The target is a nuclear transport factor 2 family protein from a Chloroflexota bacterium, or possibly one domain of it: MAGTETKVTSEQKRARLRKSYDLSARGDYEGSVQEGWADNGVFHSQMRGREFRGKAAITDEVKKQNQEVKTTWHLHDVLVSDDHGVALLEAEQEGRRRRIVHVLHLDDTGRIQEAWAVFNPTD

The starting design is a 66-residue minibinder: MEKFELSEEVKKQVDEFLKKISNPDAKEALRYLSKDPAFQQVVVYLLKNFSKEQLLQFLLIFAKMR

In silico complex, binder last:
Amino acid sequence: MAGTETKVTSEQKRARLRKSYDLSARGDYEGSVQEGWADNGVFHSQMRGREFRGKAAITDEVKKQNQEVKTTWHLHDVLVSDDHGVALLEAEQEGRRRRIVHVLHLDDTGRIQEAWAVFNPTD
Amino acid sequence: MEKFELSEEVKKQVDEFLKKISNPDAKEALRYLSKDPAFQQVVVYLLKNFSKEQLLQFLLIFAKMR
């Protein structure tokens, strides 16, 4: 049936998110944001104590963070339940590793409308 | 995550789930997350929006991370 909108499954949402994080891990920040973020997405950065709105601002912030301190990101897994997601990440900086969790609110296509980065600063 | 708050009911749910976890690393991960001011909100979020099986999967992965 042409023109019928199809709601994506939680597993399809998980696959999109995994692809987005994999692109970022390869340094393709533009591709990552285009794949995984909604146009009006909002990223709440614990590190900066502020939010970044929209794909351009989010892309610029990820690039800036990597320029300040070279960071290697590793996605261990992402879990999805309908429009909620949680990503388990490891960041490596100068030989030190930190556990990071992203809490995600997703739209019907599996793109991120809102995300919170959460980590223990003394970890 | 300003909308997620730690309550006495959430603490009780955590304590009851701790009793059901047999894997000692997952159990210790939940204890750590539940006491950490930042990660507590992740626990609340998981309990609210995810199954107990998904929570256990999260804990097992988190425990393998350093």
């Amino acid at each position: 049936m042409a023109g019928t909108e199809t709601k994506v499954t939680s597993e399809q949402k998980r696959a999109r998110l995994r692809k987005s994080y994999d692109l970022s891990a390869r340094g393709d920040y533009e591709g990552s944001v285009q794949e995984g973020w909604a146009d009006n997405g909002v990223f709440h950065s614990q590190m900066r104590g502020r939010e970044f709105r929209g794909k351009a601002a989010i892309t610029d912030e990820v690039k800036k963070q990597n320029q300040e301190v070279k960071t290697t990101w590793h996605l261990h897994d992402v879990l999805v339940s309908d429009d909620h997601g949680v990503a388990l990440l490891e960041a490596e900086q100068e030989g030190r590793r930190r556990r990071i969790v992203h809490v995600l609110h997703l739209d019907d296509t599996g793109r991120i409308q809102e995300a919170w980065a959460v980590f223990n600063p003394t970890d | 995550m300003e909308k997620f708050e730690l309550s006495e009911e959430v603490k009780k749910q955590v304590d009851e789930f701790l009793k059901k976890i047999s894997n000692p690393d997952a159990k210790e991960a939940l204890r750590y997350l539940s006491k950490d001011p930042a990660f507590q909100q992740v626990v609340v979020y998981l309990l609210k929006n995810f199954s107990k099986e998904q929570l256990l999967q999260f804990l097992l992965i988190f425990a393998k991370m350093r």

The site lies mostly on the target's β-strands, where Leu79, Val86, Leu88, Val101, Val103 and Val118 form a hydrophobic surface, bordered by the polar Asp77, Ser81, His84 and Arg99 and a loop carrying Asn120. The binder covers it chiefly with its third and fourth helices. All structures and outcomes here are computed predictions, untested by experiment. Each trial mutates the reference, the best design so far. Mutated residues are always the binder's, and the partners they contact are the target's.

Trial 1 combines p.Phe39Val, p.Gln57Lys and p.Met65Leu. Phe39 rests on Val101, Val118, Phe119 and Asn120, Gln57 hydrogen-bonds to Asp77, and Met65 covers His76, Leu88, Leu89 and Arg99. These mutations yield a predicted looser binder. No reliable pose emerges, but valine may be too short to fill the ring's place.

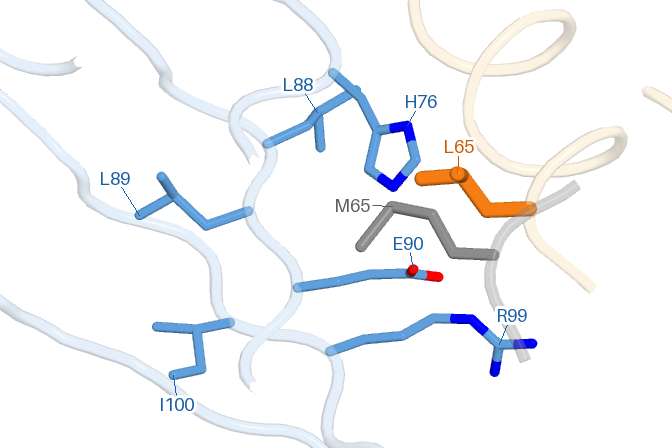
The p.Met65Leu site, with the old side chain gray, the new one orange, and target residues including His76, Leu88 and Arg99 blue. The close-ups each come from a single predicted structure, whose polar contacts are dashed; the text follows the consensus of the predictions, so the two can differ.

Trial 2 makes p.Asp36Glu, p.Phe39Ile and p.Phe50Leu. Asp36 hydrogen-bonds to Asn120, which Phe39 also touches, while Phe50, in the loop between the two helices, lies across Leu79 to Ser81 and His84 to Val86. The takeaway is that predicted binding deteriorates. The new contacts are uncertain, though smaller aliphatic groups probably cover less surface than the rings.

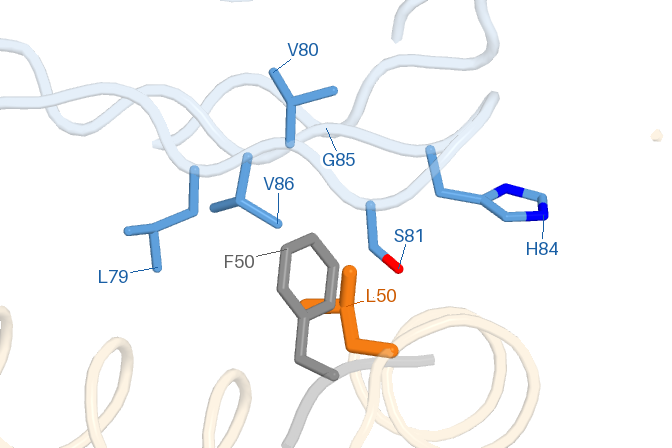
The p.Phe50Leu site beside target Leu79, His84 and Val86.

Trial 3 introduces p.Asp36Gln and p.Phe39Asn, both at contacts with Asn120, and p.Phe58Asn, where the ring sits on Leu79, Val86, Leu88 and Val101. Relative to the reference, modelled binding deteriorates. The binder cannot be placed with confidence, plausibly because amides are costly to bury against nonpolar side chains.

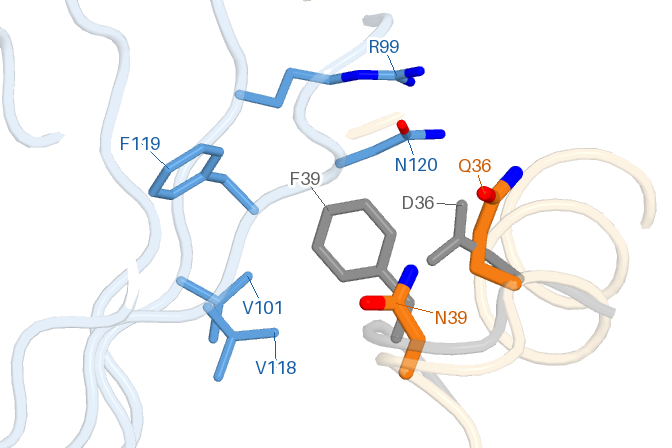
Mutations p.Phe39Asn and p.Asp36Gln, overlaid on the earlier pose, with target Val118, Phe119 and Asn120.

Trial 4 alters the same partners of Asn120 through p.Asp36Asn and p.Phe39Gln, and the ring over Leu79 and Val86 through p.Phe50Leu. The set is predicted to weaken binding. There is no dependable pose to inspect, but lost aromatic packing is again a likely cause.

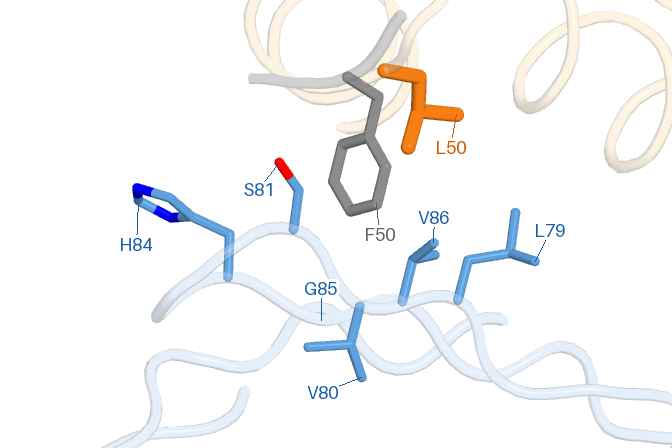
Mutation p.Phe50Leu, overlaid on the earlier pose, with target Leu79, Ser81 and Val86.

Trial 5 applies p.Tyr32Arg, p.Phe39Glu and p.Ile61Tyr. Tyr32 hydrogen-bonds to Asn120, Phe39 covers Val101 and Val118, and Ile61 meets His76, Asp77 and Leu88. The result is a looser binder in the model, with no settled pose. A carboxylate would suit the target's valines poorly, and tyrosine may crowd the space that isoleucine fills.

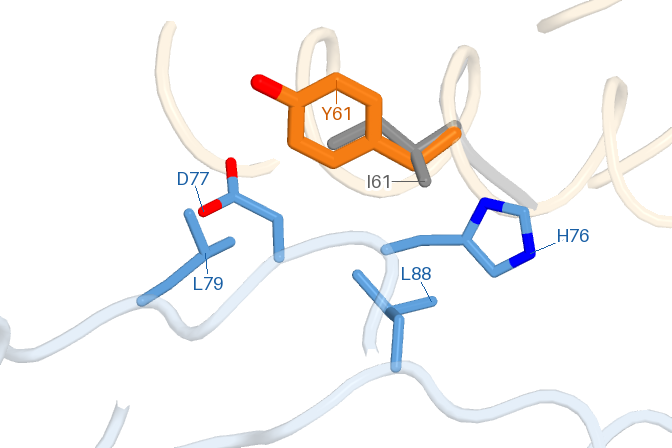
Mutation p.Ile61Tyr, overlaid on the earlier pose, with target His76, Asp77 and Leu88.

Trial 6 comprises p.Tyr45Phe, p.Phe58Asn and p.Ile61Val. Tyr45 lies against Val103 and hydrogen-bonds to His84 and the backbone of Gly85 and Leu104, while Phe58 and Ile61 share Leu88. Here, predicted binding deteriorates. The geometry is unresolved, but removing the hydroxyl and thinning the fourth helix's hydrophobic face could both contribute.

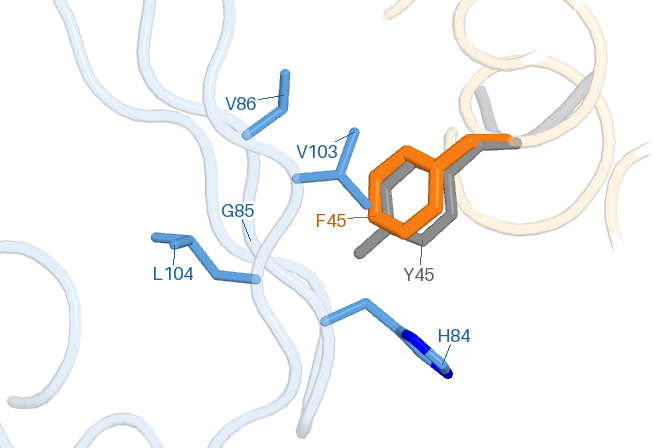
Mutation p.Tyr45Phe, overlaid on the earlier pose, with target His84, Gly85 and Leu104.

Trial 7 tests p.Tyr32Phe, p.Phe50Ala and p.Arg66Lys. Tyr32 bonds to Asn120, Phe50 spans Leu79 and Val86, and Arg66 only grazes Glu90, Arg97 and Arg99. Against the reference, computed binding declines. No trustworthy pose results, and the likeliest cost is that a methyl group cannot replace the broad contact of Phe50.

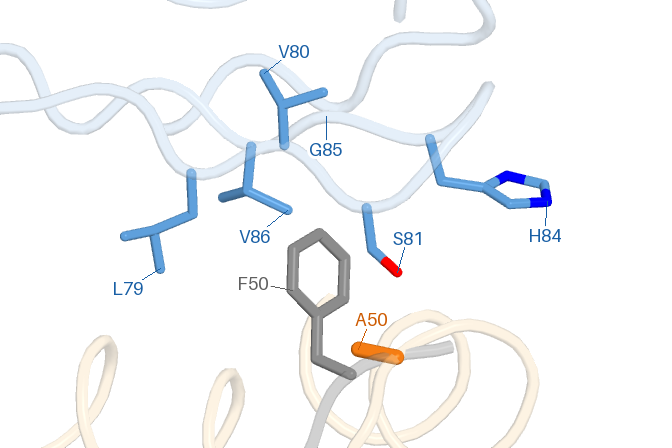
The p.Phe50Ala site beside target Leu79, His84 and Val86.

Trial 8 brings together p.Asp36Ser, p.Asn49His and p.Phe58Leu. Asp36 bonds to Asn120, Asn49 bonds to His84 and, through its backbone, to Ser81, and Phe58 sits on Leu79, Val86, Leu88 and Val101. The set is predicted to strengthen binding greatly, and this design becomes the reference. Ser36 only brushes Asn120, His49 keeps the bonds of Asn49, and Leu58 retains the ring's partners except Val101. Elsewhere, binder Tyr32 gains a hydrogen bond to Asp123, while Tyr45 loses its bond to Gly85 and Phe62 its contact with Leu88. Histidine may fit more fully against target His84, but the contacts do not readily explain so large a gain, and no single mutation can be credited.

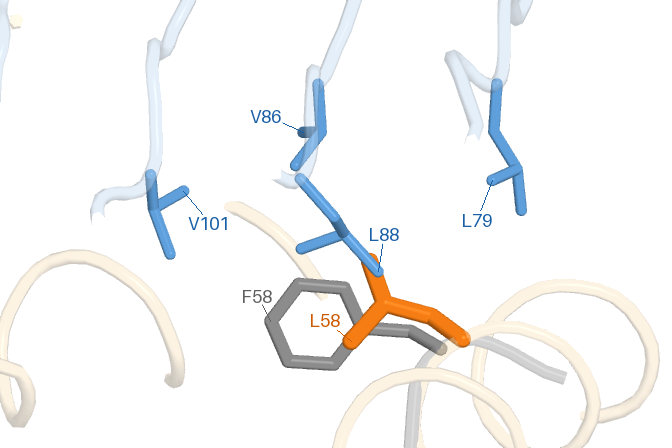
The p.Phe58Leu site with target Leu79, Val86, Leu88 and Val101.

Trial 9 makes p.Ala38Leu, p.Val42Phe and p.Arg66Trp. Ala38 skims Val118 to Pro121, Val42 rests on Val101 and Val118, and Arg66 grazes Arg97 and Arg99. The mutations yield a far looser predicted binder whose placement is uncertain. Leucine and phenylalanine may be too bulky for the space near target Val118.

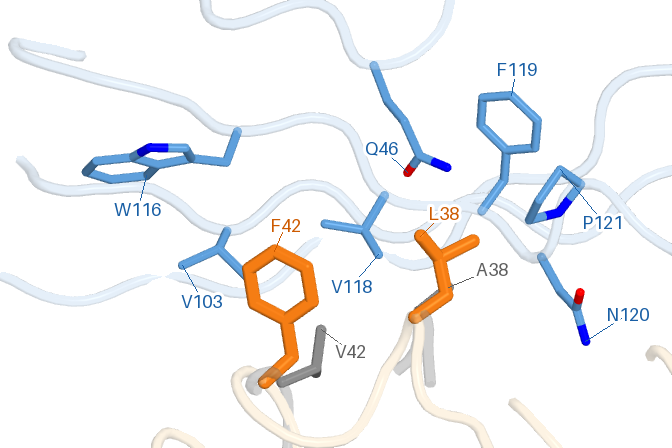
Mutations p.Val42Phe and p.Ala38Leu, overlaid on the earlier pose, with target Trp116, Val118 and Asn120.

Trial 10 introduces p.Pro37Glu, p.Gln40Pro and p.Glu53Asp, at positions without lasting target contacts. The takeaway is that modelled binding deteriorates sharply. Of the new residues, only Glu37 reaches the target, brushing Gln46. Binder Tyr32 and Val42 gain packing, whereas Met1, Phe39 and Tyr45 lose some. Proline lacks a backbone amide hydrogen and may distort the third helix, so the damage could be indirect.

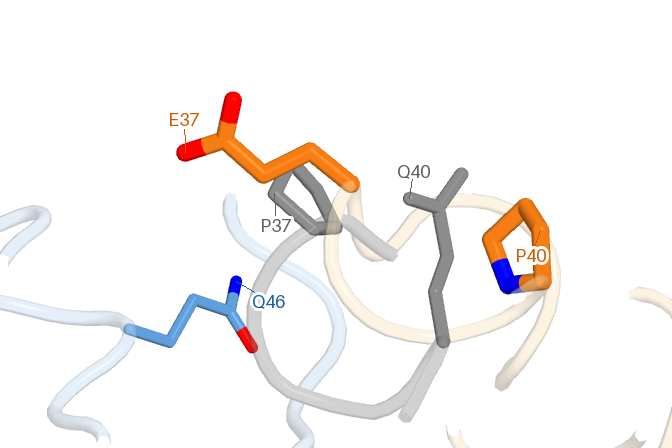
Mutations p.Pro37Glu and p.Gln40Pro with target Gln46, the old binder overlaid on the new pose.

Trial 11 applies p.Phe50Arg, p.Gln57Met and p.Arg66Gln. Phe50 and Gln57 both lean on Leu79, and Arg66 lies at the edge of Arg97 and Arg99. Relative to the reference, predicted binding deteriorates greatly. No clear pose is found, perhaps because a charged group is unwelcome over target Leu79 and Val86.

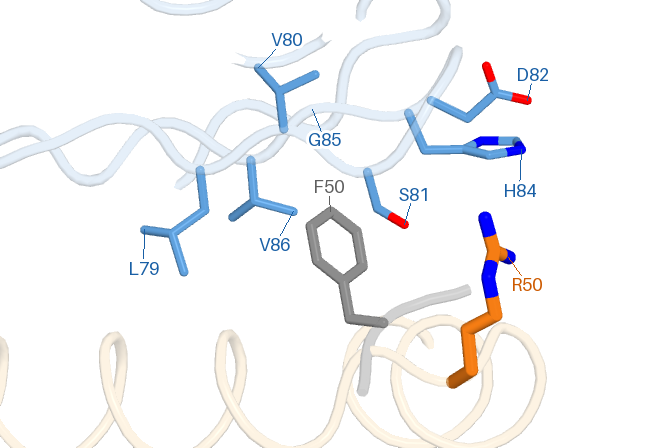
Mutation p.Phe50Arg, overlaid on the earlier pose, with target Leu79, Asp82 and Val86.

Trial 12 changes side chains that share Leu79 and Val86, with p.Phe50Asn and p.Leu58Ile, and the lightly engaged terminus, with p.Arg66Gly. Together they are expected to weaken binding severely. The pose shifts: Asn50 and Gly66 hold no stable contact, Ile58 moves to Val101 and Val103, and binder Phe39 leaves Val101 and Phe119. This suggests that Phe50 helps hold the binder in register.

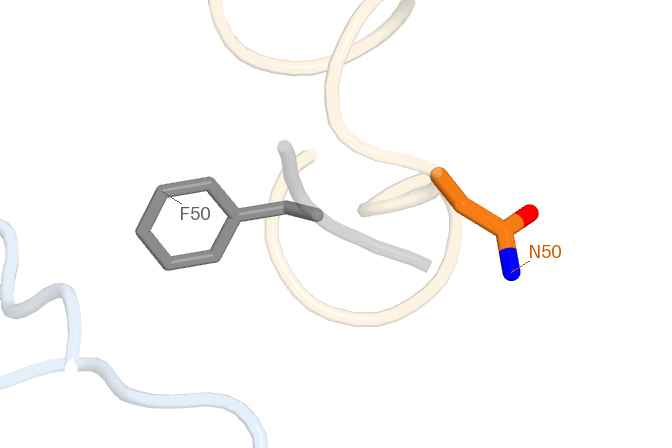
Mutation p.Phe50Asn, the old binder overlaid on the new pose, with no target residue near enough to draw.

Trial 13 combines p.Met1Phe, p.Phe62Tyr and p.Arg66Asn. Met1 lies on Val103 and Trp116, and Phe62 on Arg99, which Arg66 grazes. The result is a much looser binder in the model. Tyr62 and Asn66 keep the earlier contacts, but Phe1 disengages, and binder Phe50 and Gln54 both lose hold of Val80. These scattered losses may account for the decline.

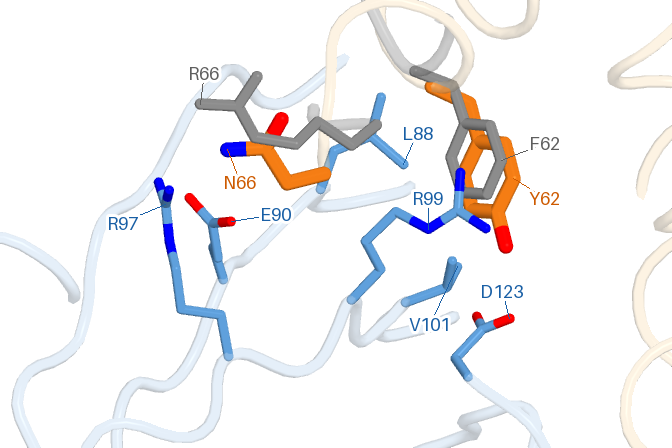
Mutations p.Phe62Tyr and p.Arg66Asn with target Leu88, Arg97 and Arg99.

Trial 14 tests p.Phe39Val, p.Gln57Glu and p.Leu58Ala. Phe39 covers Val101 and Val118, Gln57 touches Leu79, and Leu58 meets Leu79, Val86 and Leu88. Here, computed binding deteriorates markedly, and the pose is indeterminate. Truncation probably leaves gaps under both helices, and glutamate may be repelled by target Asp77.

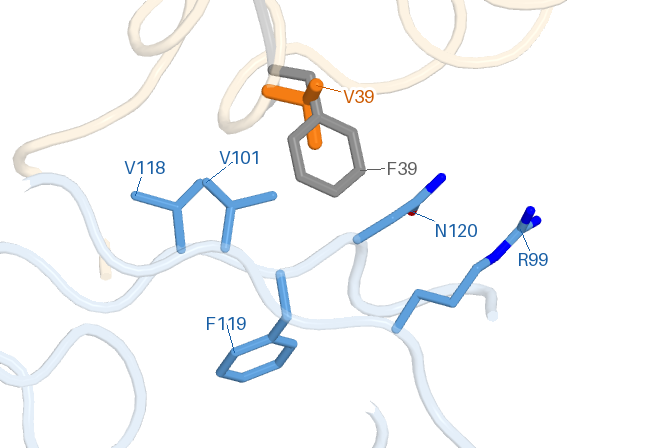
The p.Phe39Val site with target Val101, Val118 and Phe119.

Trial 15 makes p.Phe39Leu, p.Phe50Asp and p.Leu58Val, at side chains lying over Val118, His84 and Leu88, respectively. Against the reference, predicted binding falls steeply. The binder adopts a different pose, with Leu39 and Asp50 disengaged and Val58 on Val101, Val103 and Val118. Altering these anchors together, one to a charged residue, probably destabilizes the original arrangement.

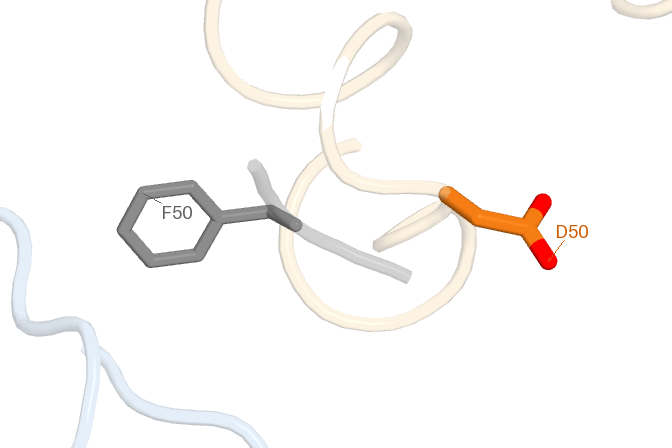
Mutation p.Phe50Asp, the old binder overlaid on the new pose, with no target residue near enough to draw.

Trial 16 introduces p.Met1Phe, p.Phe62Trp and p.Arg66Trp, where Met1 touches Val103 and Trp116 and the others lie by Arg99. The set is predicted to weaken binding greatly. Yet Phe1 now contacts Val103, Trp116 and Val118, both tryptophans rest on Arg99, and the only loss is between binder Met65 and target Leu89. The contacts leave this outcome unexplained.

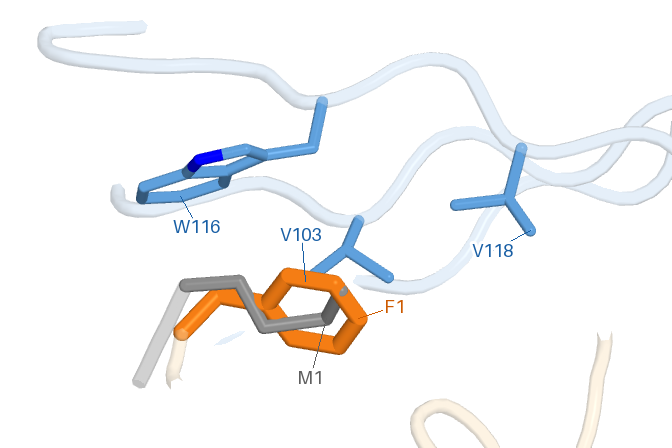
The p.Met1Phe site with target Val103, Trp116 and Val118.

Trial 17 applies p.Pro37Glu, p.Val42Ile and the reversion p.Leu58Phe. Pro37 has no stable partner, Val42 rests on Val101 and Val118, and Leu58 on Leu79, Val86 and Leu88. These yield a predicted tighter binder, which becomes the reference. Glu37 stays free, Ile42 keeps valine's partners, and Phe58 again reaches Val101. Binder Tyr45 recovers its bond to Gly85 and Phe62 its contact with Leu88, although Phe39 leaves Val101, and binder Tyr45 and Leu46 leave Val86. Modestly larger side chains may fill the hydrophobic center better, but their separate effects are unknown.

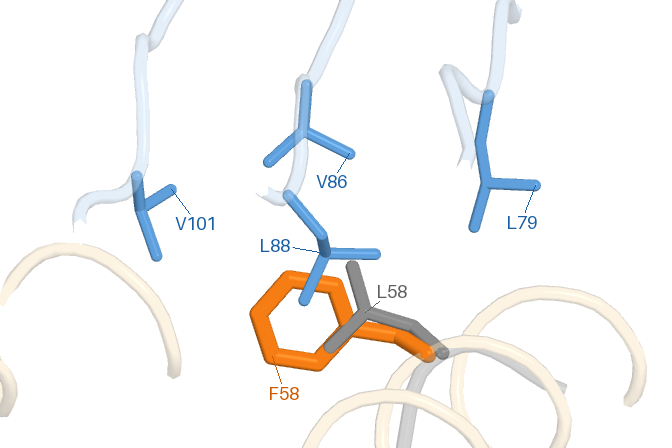
The p.Leu58Phe site with target Leu79, Val86, Leu88 and Val101.

Trial 18 comprises p.Phe4Tyr, p.Glu5Lys and p.Gln40Pro, none at a persistent target contact. The takeaway is that expected binding deteriorates sharply. The new residues also stay clear of the target, so contacts offer no explanation. Pro40 is shared with trial 10, which points tentatively to a disturbed third helix.

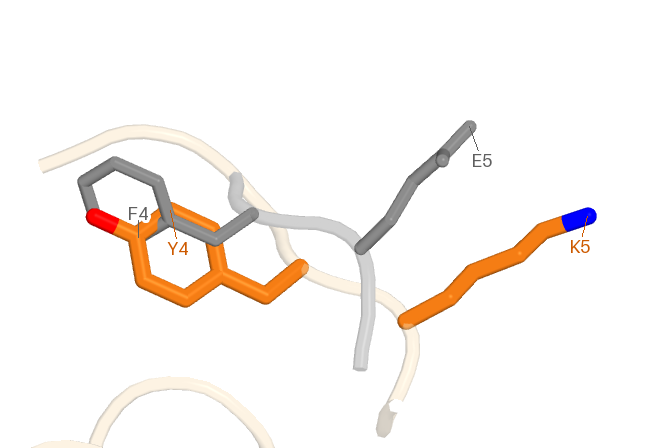
Mutations p.Phe4Tyr and p.Glu5Lys, with no target residue near enough to draw.

The best design overall is that of trial 17: MEKFELSEEVKKQVDEFLKKISNPDAKEALRYLSKSEAFQQIVVYLLKHFSKEQLLQFLLIFAKMR

It carries p.Asp36Ser, p.Pro37Glu, p.Val42Ile and p.Asn49His, has a confidently modelled interface, and is predicted to bind far better than the starting design.

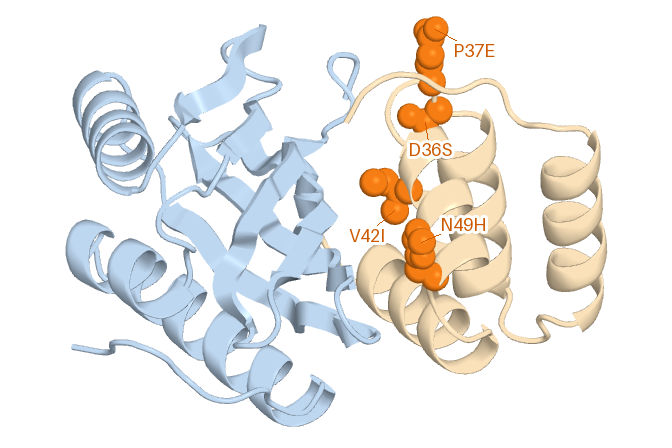
The final complex, with the target pale blue, the binder pale orange, and side chains that differ from the start as orange spheres.

The predictions favor a binder that covers the target's hydrophobic strands with well-fitted nonpolar side chains. Phenylalanine is preferred at binder positions 39 and 50, where every replacement fares worse, though always alongside other mutations. Position 58 accepts phenylalanine or leucine, and position 42 isoleucine or valine. Binder Ile61, Phe62 and Met65 gather around target Leu88, and Met1 covers target Val103 and Trp116. Around this center, the favored design uses polar groups: binder Tyr45 and His49 bond to target His84, Gln54 to the backbone of Val80, Ser36 to Asn120, and Tyr32 to Asn120 and Asp123. The predictions argue against small, polar or charged residues at positions 39, 50 and 58, against proline at position 40, and against combining bulky replacements at positions 38 and 42 or near the chain ends.